Engineer: The target is an ArsR/SmtB family transcription factor from Bacillaceae.

Target sequence: MEQLKEAQLVFKALGEEKRVEIIRIVNAKREICIAELGPLVGMAQSRLSYHMKILLDTEIVRKEKRGTFSFYALNRDVLEAYLLSDTINHLLND

Starting minibinder: DIDADNERQFRQMLATDPRLRALYDSAPSEISRQLIQGAYEEGVLNGDASVDEMIDFAAERIRASQ

Analyst: All the structures and outcomes here are model predictions, untested by experiment.

Engineer: The first trial pairs L35I in the binder's helix 3 with R61K in helix 4. How does it fare?

Analyst: It scores far below the parent, the best design so far, which here is the starting one. In the parent, L35 rests against target A35 and E36, while R61 lies against target F71 and E36 and forms a salt bridge with the latter. The variant cannot be placed reliably on the target. Isoleucine branches closer to the backbone, and lysine keeps the charge but lacks arginine's flat guanidinium group, so either might spoil the fit.

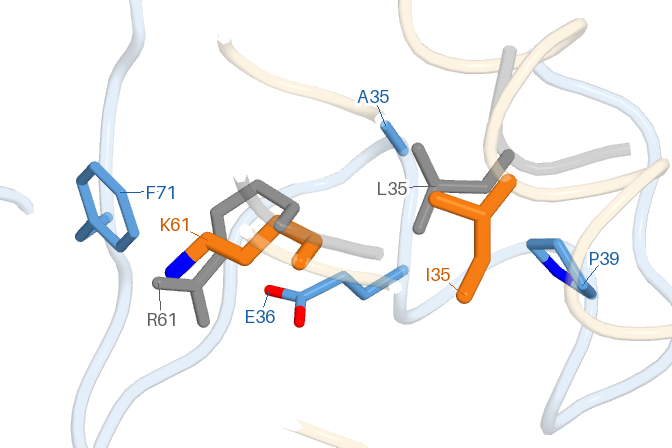
R61K and L35I near target A35, E36, P39 and F71, with old side chains gray, new ones orange and target residues blue. Only one of the repeated predictions is pictured each time, with dashes for its possible hydrogen bonds; some don't hold up in repeat predictions, and the text doesn't count them.

Engineer: What about E41S in helix 3, with A49W in the loop after it?

Analyst: Predicted affinity decreases sharply. Binder E41 only grazes target Q45, whereas A49 sits against target T68 and F69. With no dependable pose for the variant, there are no new contacts to compare. Tryptophan may be too bulky there, but the serine could also contribute.

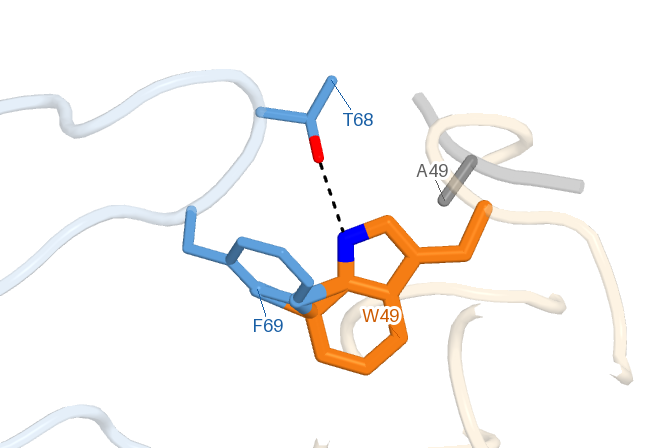
A49W beside target T68 and F69.

Engineer: And G38S alone, in helix 3?

Analyst: It ranks lower than the parent. The glycine lightly brushes target A35 and Q45, and the serine presses against A35. My inference is that the helix comes so close to the target here that even a small side chain gets in the way.

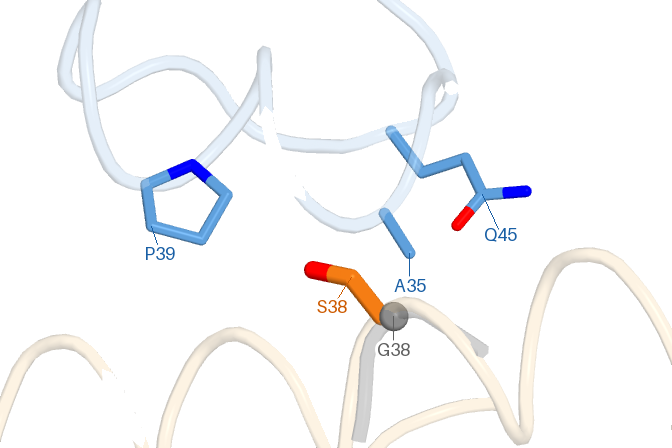
G38S with target A35, P39 and Q45.

Engineer: Suppose G38I is combined with R61H.

Analyst: That comes out far behind in the prediction, and no trustworthy binding arrangement emerges. Isoleucine adds bulk where even serine is unfavorable. Histidine is shorter than arginine and mostly uncharged, so it is a poor candidate for the salt bridge to target E36. Both are plausible causes.

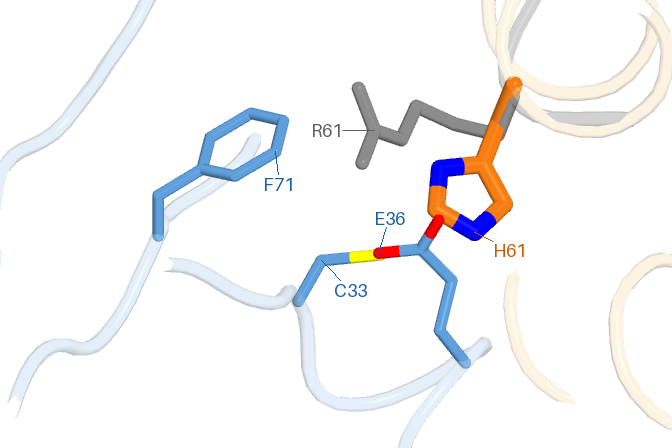
R61H near target C33, E36 and F71, with the designs superimposed.

Engineer: How does E41M with A49K compare?

Analyst: The pair is predicted to diminish binding greatly. The parent's faint touch on target Q45 and its packing on T68 and F69 give way to an uncertain pose. Lysine brings a positive charge near target R66, which might be unfavorable, but its effect cannot be separated from the methionine's.

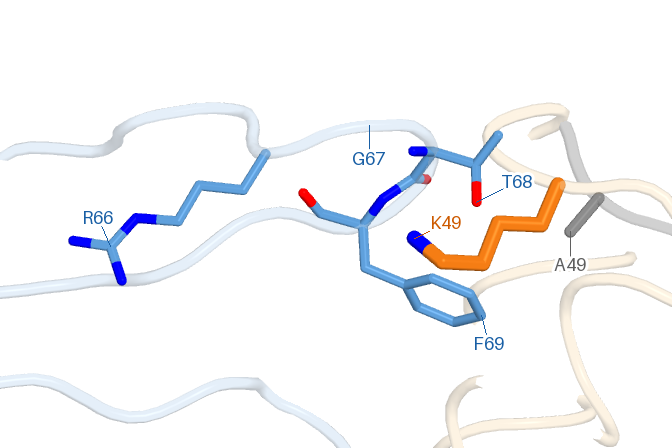
A49K near target R66, G67, T68 and F69, with the designs superimposed.

Engineer: What happens with E42D in helix 3 and F57L in helix 4?

Analyst: The design scores far below the parent. Binder E42 hydrogen-bonds to the backbone of target A35 and leans on F69, while binder F57 covers target C33, F69 and F71. The variant's placement is unresolved. Aspartate may be too short to reach that backbone, and leucine offers less surface to the aromatic patch. Either could matter, even though each keeps the broad chemistry of the original.

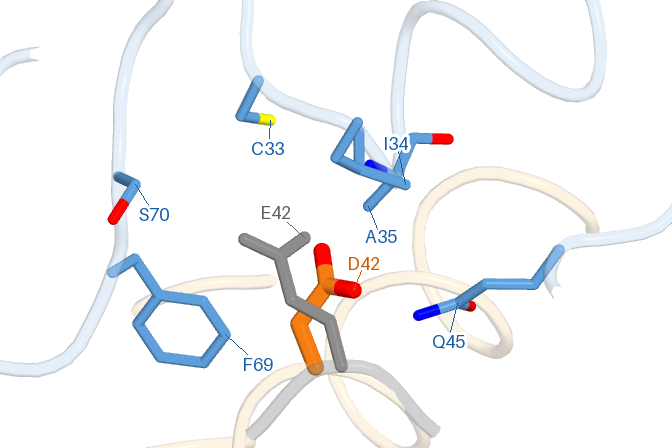
E42D among target C33, I34, A35, Q45, F69 and S70, with the designs superimposed.

Engineer: What does D3S do in helix 1?

Analyst: Predicted affinity decreases. The aspartate hydrogen-bonds to the backbone and side chain of target S46, whereas serine keeps no steady contact. The backbone of binder G38 gains a hydrogen bond to target Q45, but that apparently does not compensate. A carboxylate probably suits S46 because it can accept bonds from the amide and hydroxyl together.

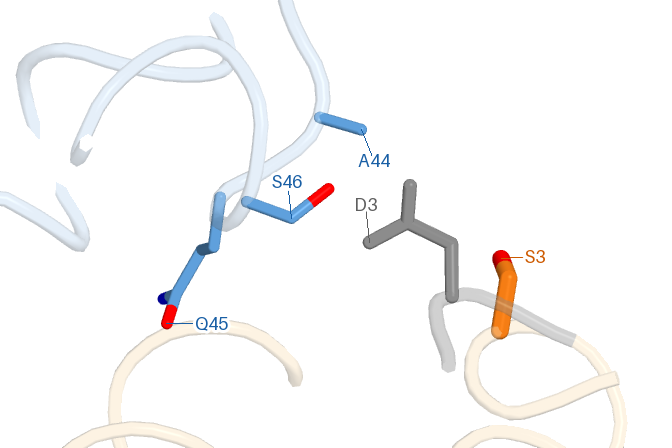
D3S beside target A44, Q45 and S46.

Engineer: How about S32D and N46T, both in helix 3?

Analyst: They rank about level with the parent, which stays in place. Neither binder position has a lasting contact with the target before or after, consistent with the neutral result.

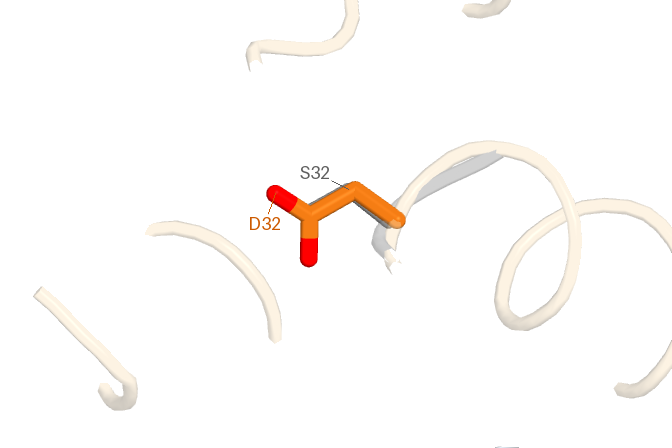
S32D, with no target residue near enough to draw.

Engineer: And L35M by itself?

Analyst: It is predicted to boost binding, and it becomes the new parent. Methionine lies against target A35 and E36, just as leucine does. Its flexible, unbranched chain may settle more comfortably there, though the unchanged partners don't explain the gain.

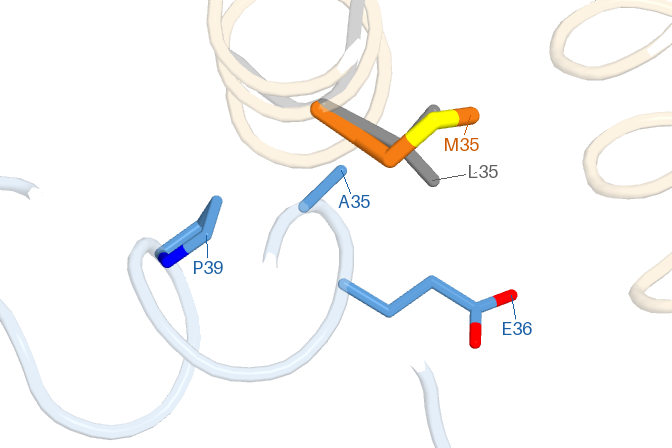
L35M with target A35, E36 and P39.

Engineer: With M35 in place, what does E41V do?

Analyst: It comes out ahead in the prediction and is carried forward. Where glutamate only skims target Q45, valine nestles against it. A compact nonpolar side chain may suit the hydrocarbon part of that glutamine better. Serine and methionine at this position came paired with replacements of binder A49, so their individual effects are unknown.

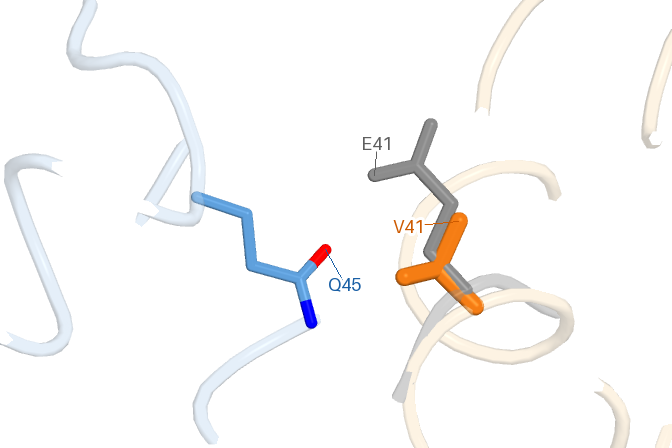
E41V beside target Q45.

Engineer: What about S26A, in helix 2?

Analyst: The score is essentially unchanged, so it isn't kept. Neither serine nor alanine engages the target, and the hydroxyl appears dispensable.

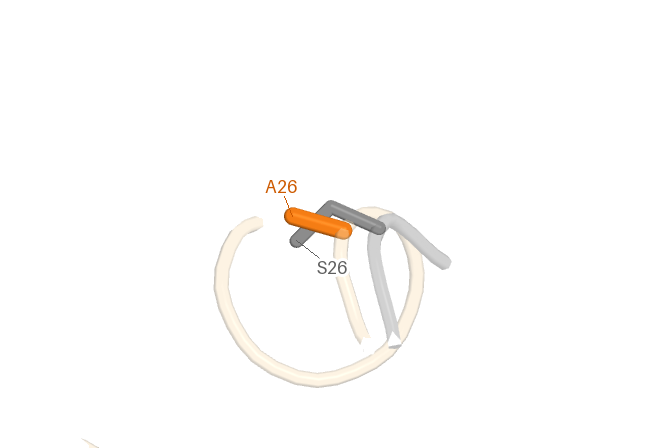
S26A, with no target residue close enough to show.

Engineer: Does D17N, in a binder loop, make a difference?

Analyst: Predicted affinity holds about steady, and the parent remains. The replacement removes a negative charge while keeping a similar shape, at a position where neither residue holds a contact with the target.

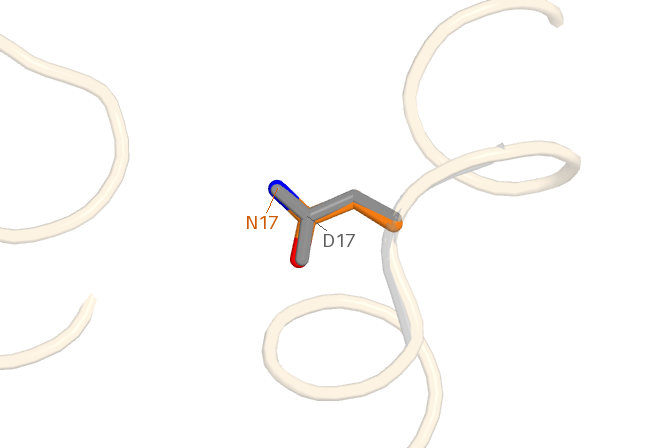
D17N, with no target residue in drawing range.

Engineer: How does Q37M in helix 3 fare?

Analyst: It ranks alongside the parent and is not adopted. Neither side chain makes a persistent target contact. Elsewhere, binder E42 loses its hydrogen bond to the backbone of target A35, so that bond can apparently lapse without a clear penalty.

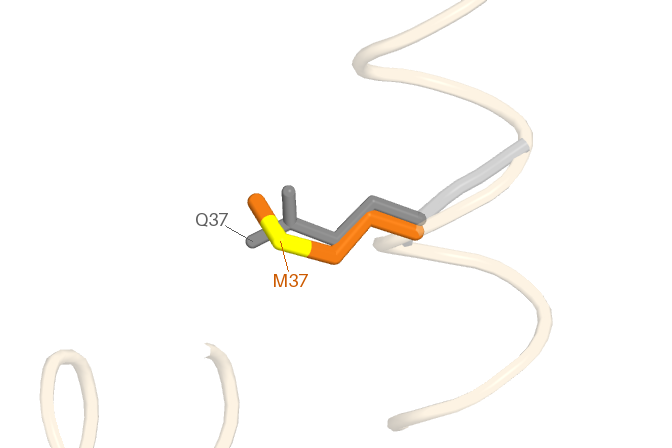
Q37M, with no target residue near enough to appear.

Engineer: And A49E on its own?

Analyst: It comes out roughly even in the prediction, so alanine stays. Glutamate preserves the packing on target T68 and F69 and adds a hydrogen bond to T68. Binder A39 also meets target F69, and binder E42 bonds to the backbone of target S70. The cost of taking a carboxylate out of water might offset these additions. Evidently the position can accept something larger than alanine.

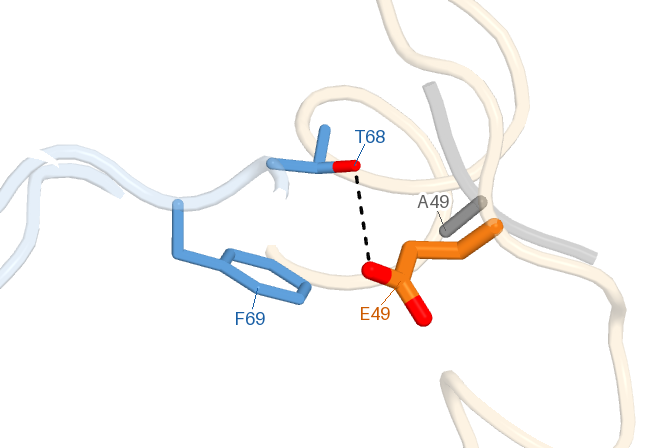
A49E beside target T68 and F69.

Engineer: What comes of N46G in helix 3 together with A64L in helix 4?

Analyst: Predicted affinity increases, and both replacements pass into the parent. Neither position steadily touches the target, before or after. Elsewhere, binder E42 gains a hydrogen bond to the backbone of target S70, and binder D48 gains one to target T68. Glycine might help the following loop turn toward the target, or leucine might steady helix 4, but neither is isolated. Similar bonds brought no gain with A49E, so they may not be the whole explanation.

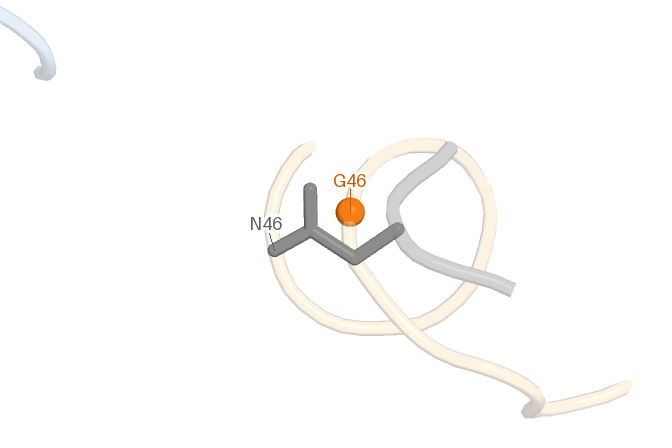
N46G, with no target residue close enough to draw.

Engineer: From that parent, what about E42K with R61L?

Analyst: It ranks far lower. In the parent, binder E42 bonds to the backbones of target A35 and S70 and rests on F69, while R61 engages target E36 and F71. The variant is modelled in a different pose, with K42 against target Q3 and Y82, and L61 against target F11. Lysine cannot accept hydrogen bonds as glutamate does, and leucine cannot form a salt bridge, so either could undermine the original arrangement.

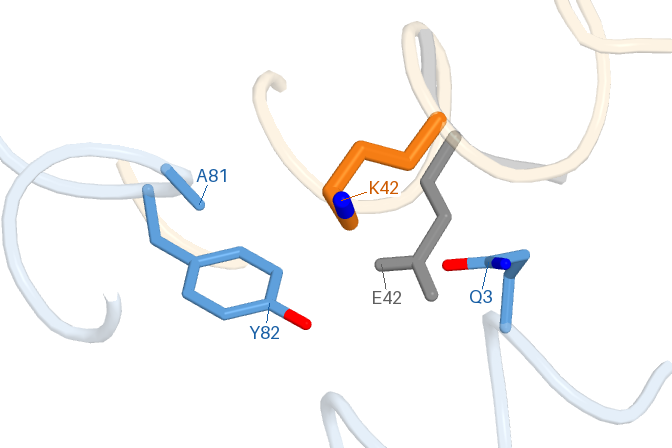
E42K near target Q3, A81 and Y82, with the designs superimposed.

Engineer: And R61E alone?

Analyst: It is predicted to diminish binding severely. The pose changes, and the glutamate lies against target K53, forming a salt bridge there in place of arginine's bridge to E36. In the original pose it would face a like charge, which probably disfavors that arrangement.

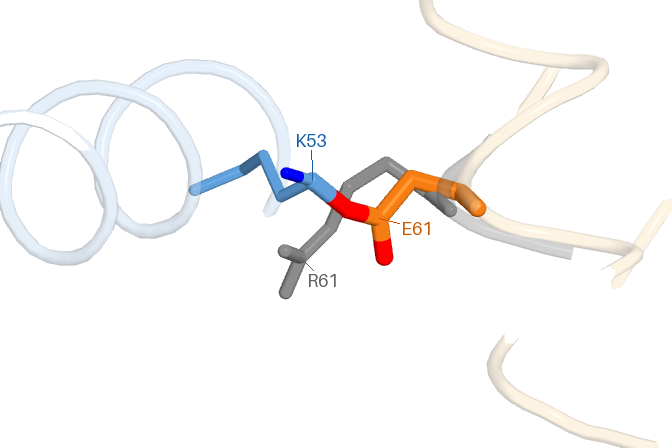
R61E beside target K53, with the designs superimposed.

Engineer: How does D3S fare in the current parent?

Analyst: It scores below the parent, as it did in the starting design. Serine again gives up the hydrogen bonding to target S46, and this time binder V41 also loses its contact with target Q45. The aspartate may help hold this edge of the interface in position.

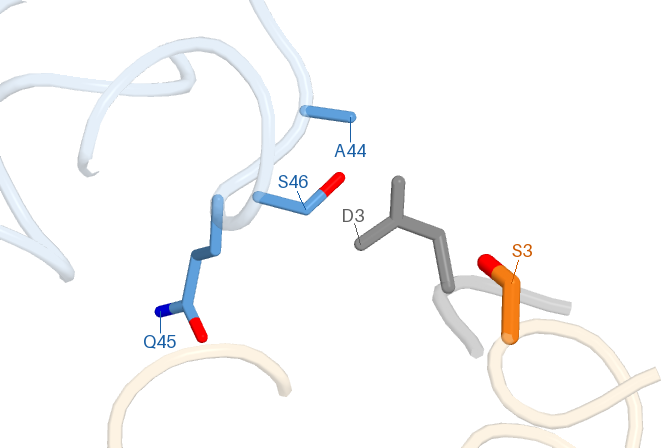
D3S in the current parent, with target A44, Q45 and S46.

Engineer: What does R61I do?

Analyst: It falls far behind in the prediction. The binder adopts another pose, where isoleucine has no stable target contact in place of arginine's hold on target E36 and F71. So avoiding a like charge is not enough. I infer that the position needs arginine's combination of reach, positive charge and packing surface.

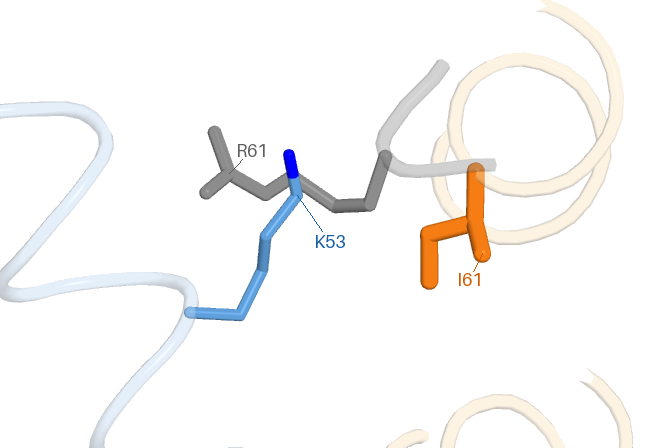
R61I near target K53, with the designs superimposed.

Engineer: Which design is best overall?

Analyst: The one carrying L35M, E41V, N46G and A64L. It ranks far higher than the starting design, and its interface is predicted with confidence.

Its sequence is: DIDADNERQFRQMLATDPRLRALYDSAPSEISRQMIQGAYVEGVLGGDASVDEMIDFAAERIRLSQ

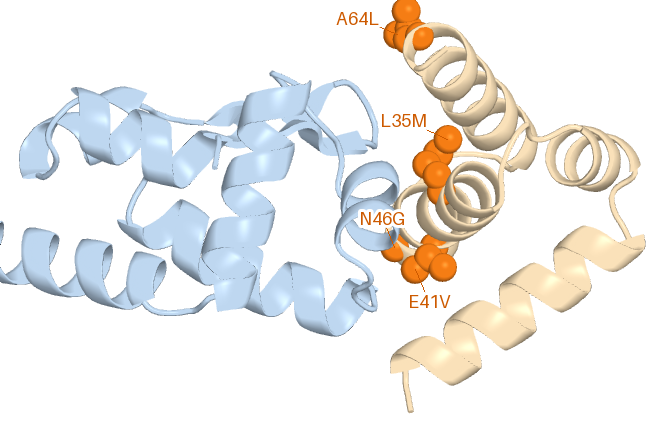
The whole final complex, with the target pale blue, the binder pale orange and side chains that differ from the start as orange spheres.

Engineer: So what does this target want from a binder?

Analyst: The predictions favor arginine at binder position 61, pairing with target E36 and lying against F71. They also favor aspartate at position 3 for hydrogen bonding to target S46. Single replacements support both.

Along the binder's helix 3, they favor flexible methionine at 35 against target A35 and E36, and compact valine at 41 against target Q45. Glycine is preferred at 38, where the backbone bonds to target Q45. Binder I31 and Q34 rest on target P39, though neither is varied.

The best model also has binder F57 covering target C33, F69 and F71, and binder E42 reaching the backbones of target A35 and S70. An aromatic ring and a long acidic side chain look worth keeping there, although they are only ever changed in pairs of replacements. In the binder's loop, D48 bonds to target T68, and position 49 accepts alanine or glutamate. G46 and L64 are favored as a pair, without steady target contacts of their own.

The predictions argue against replacing binder R61, trading D3 for serine or crowding position 38. Tryptophan and lysine at 49 are suspect too, though neither is tested alone.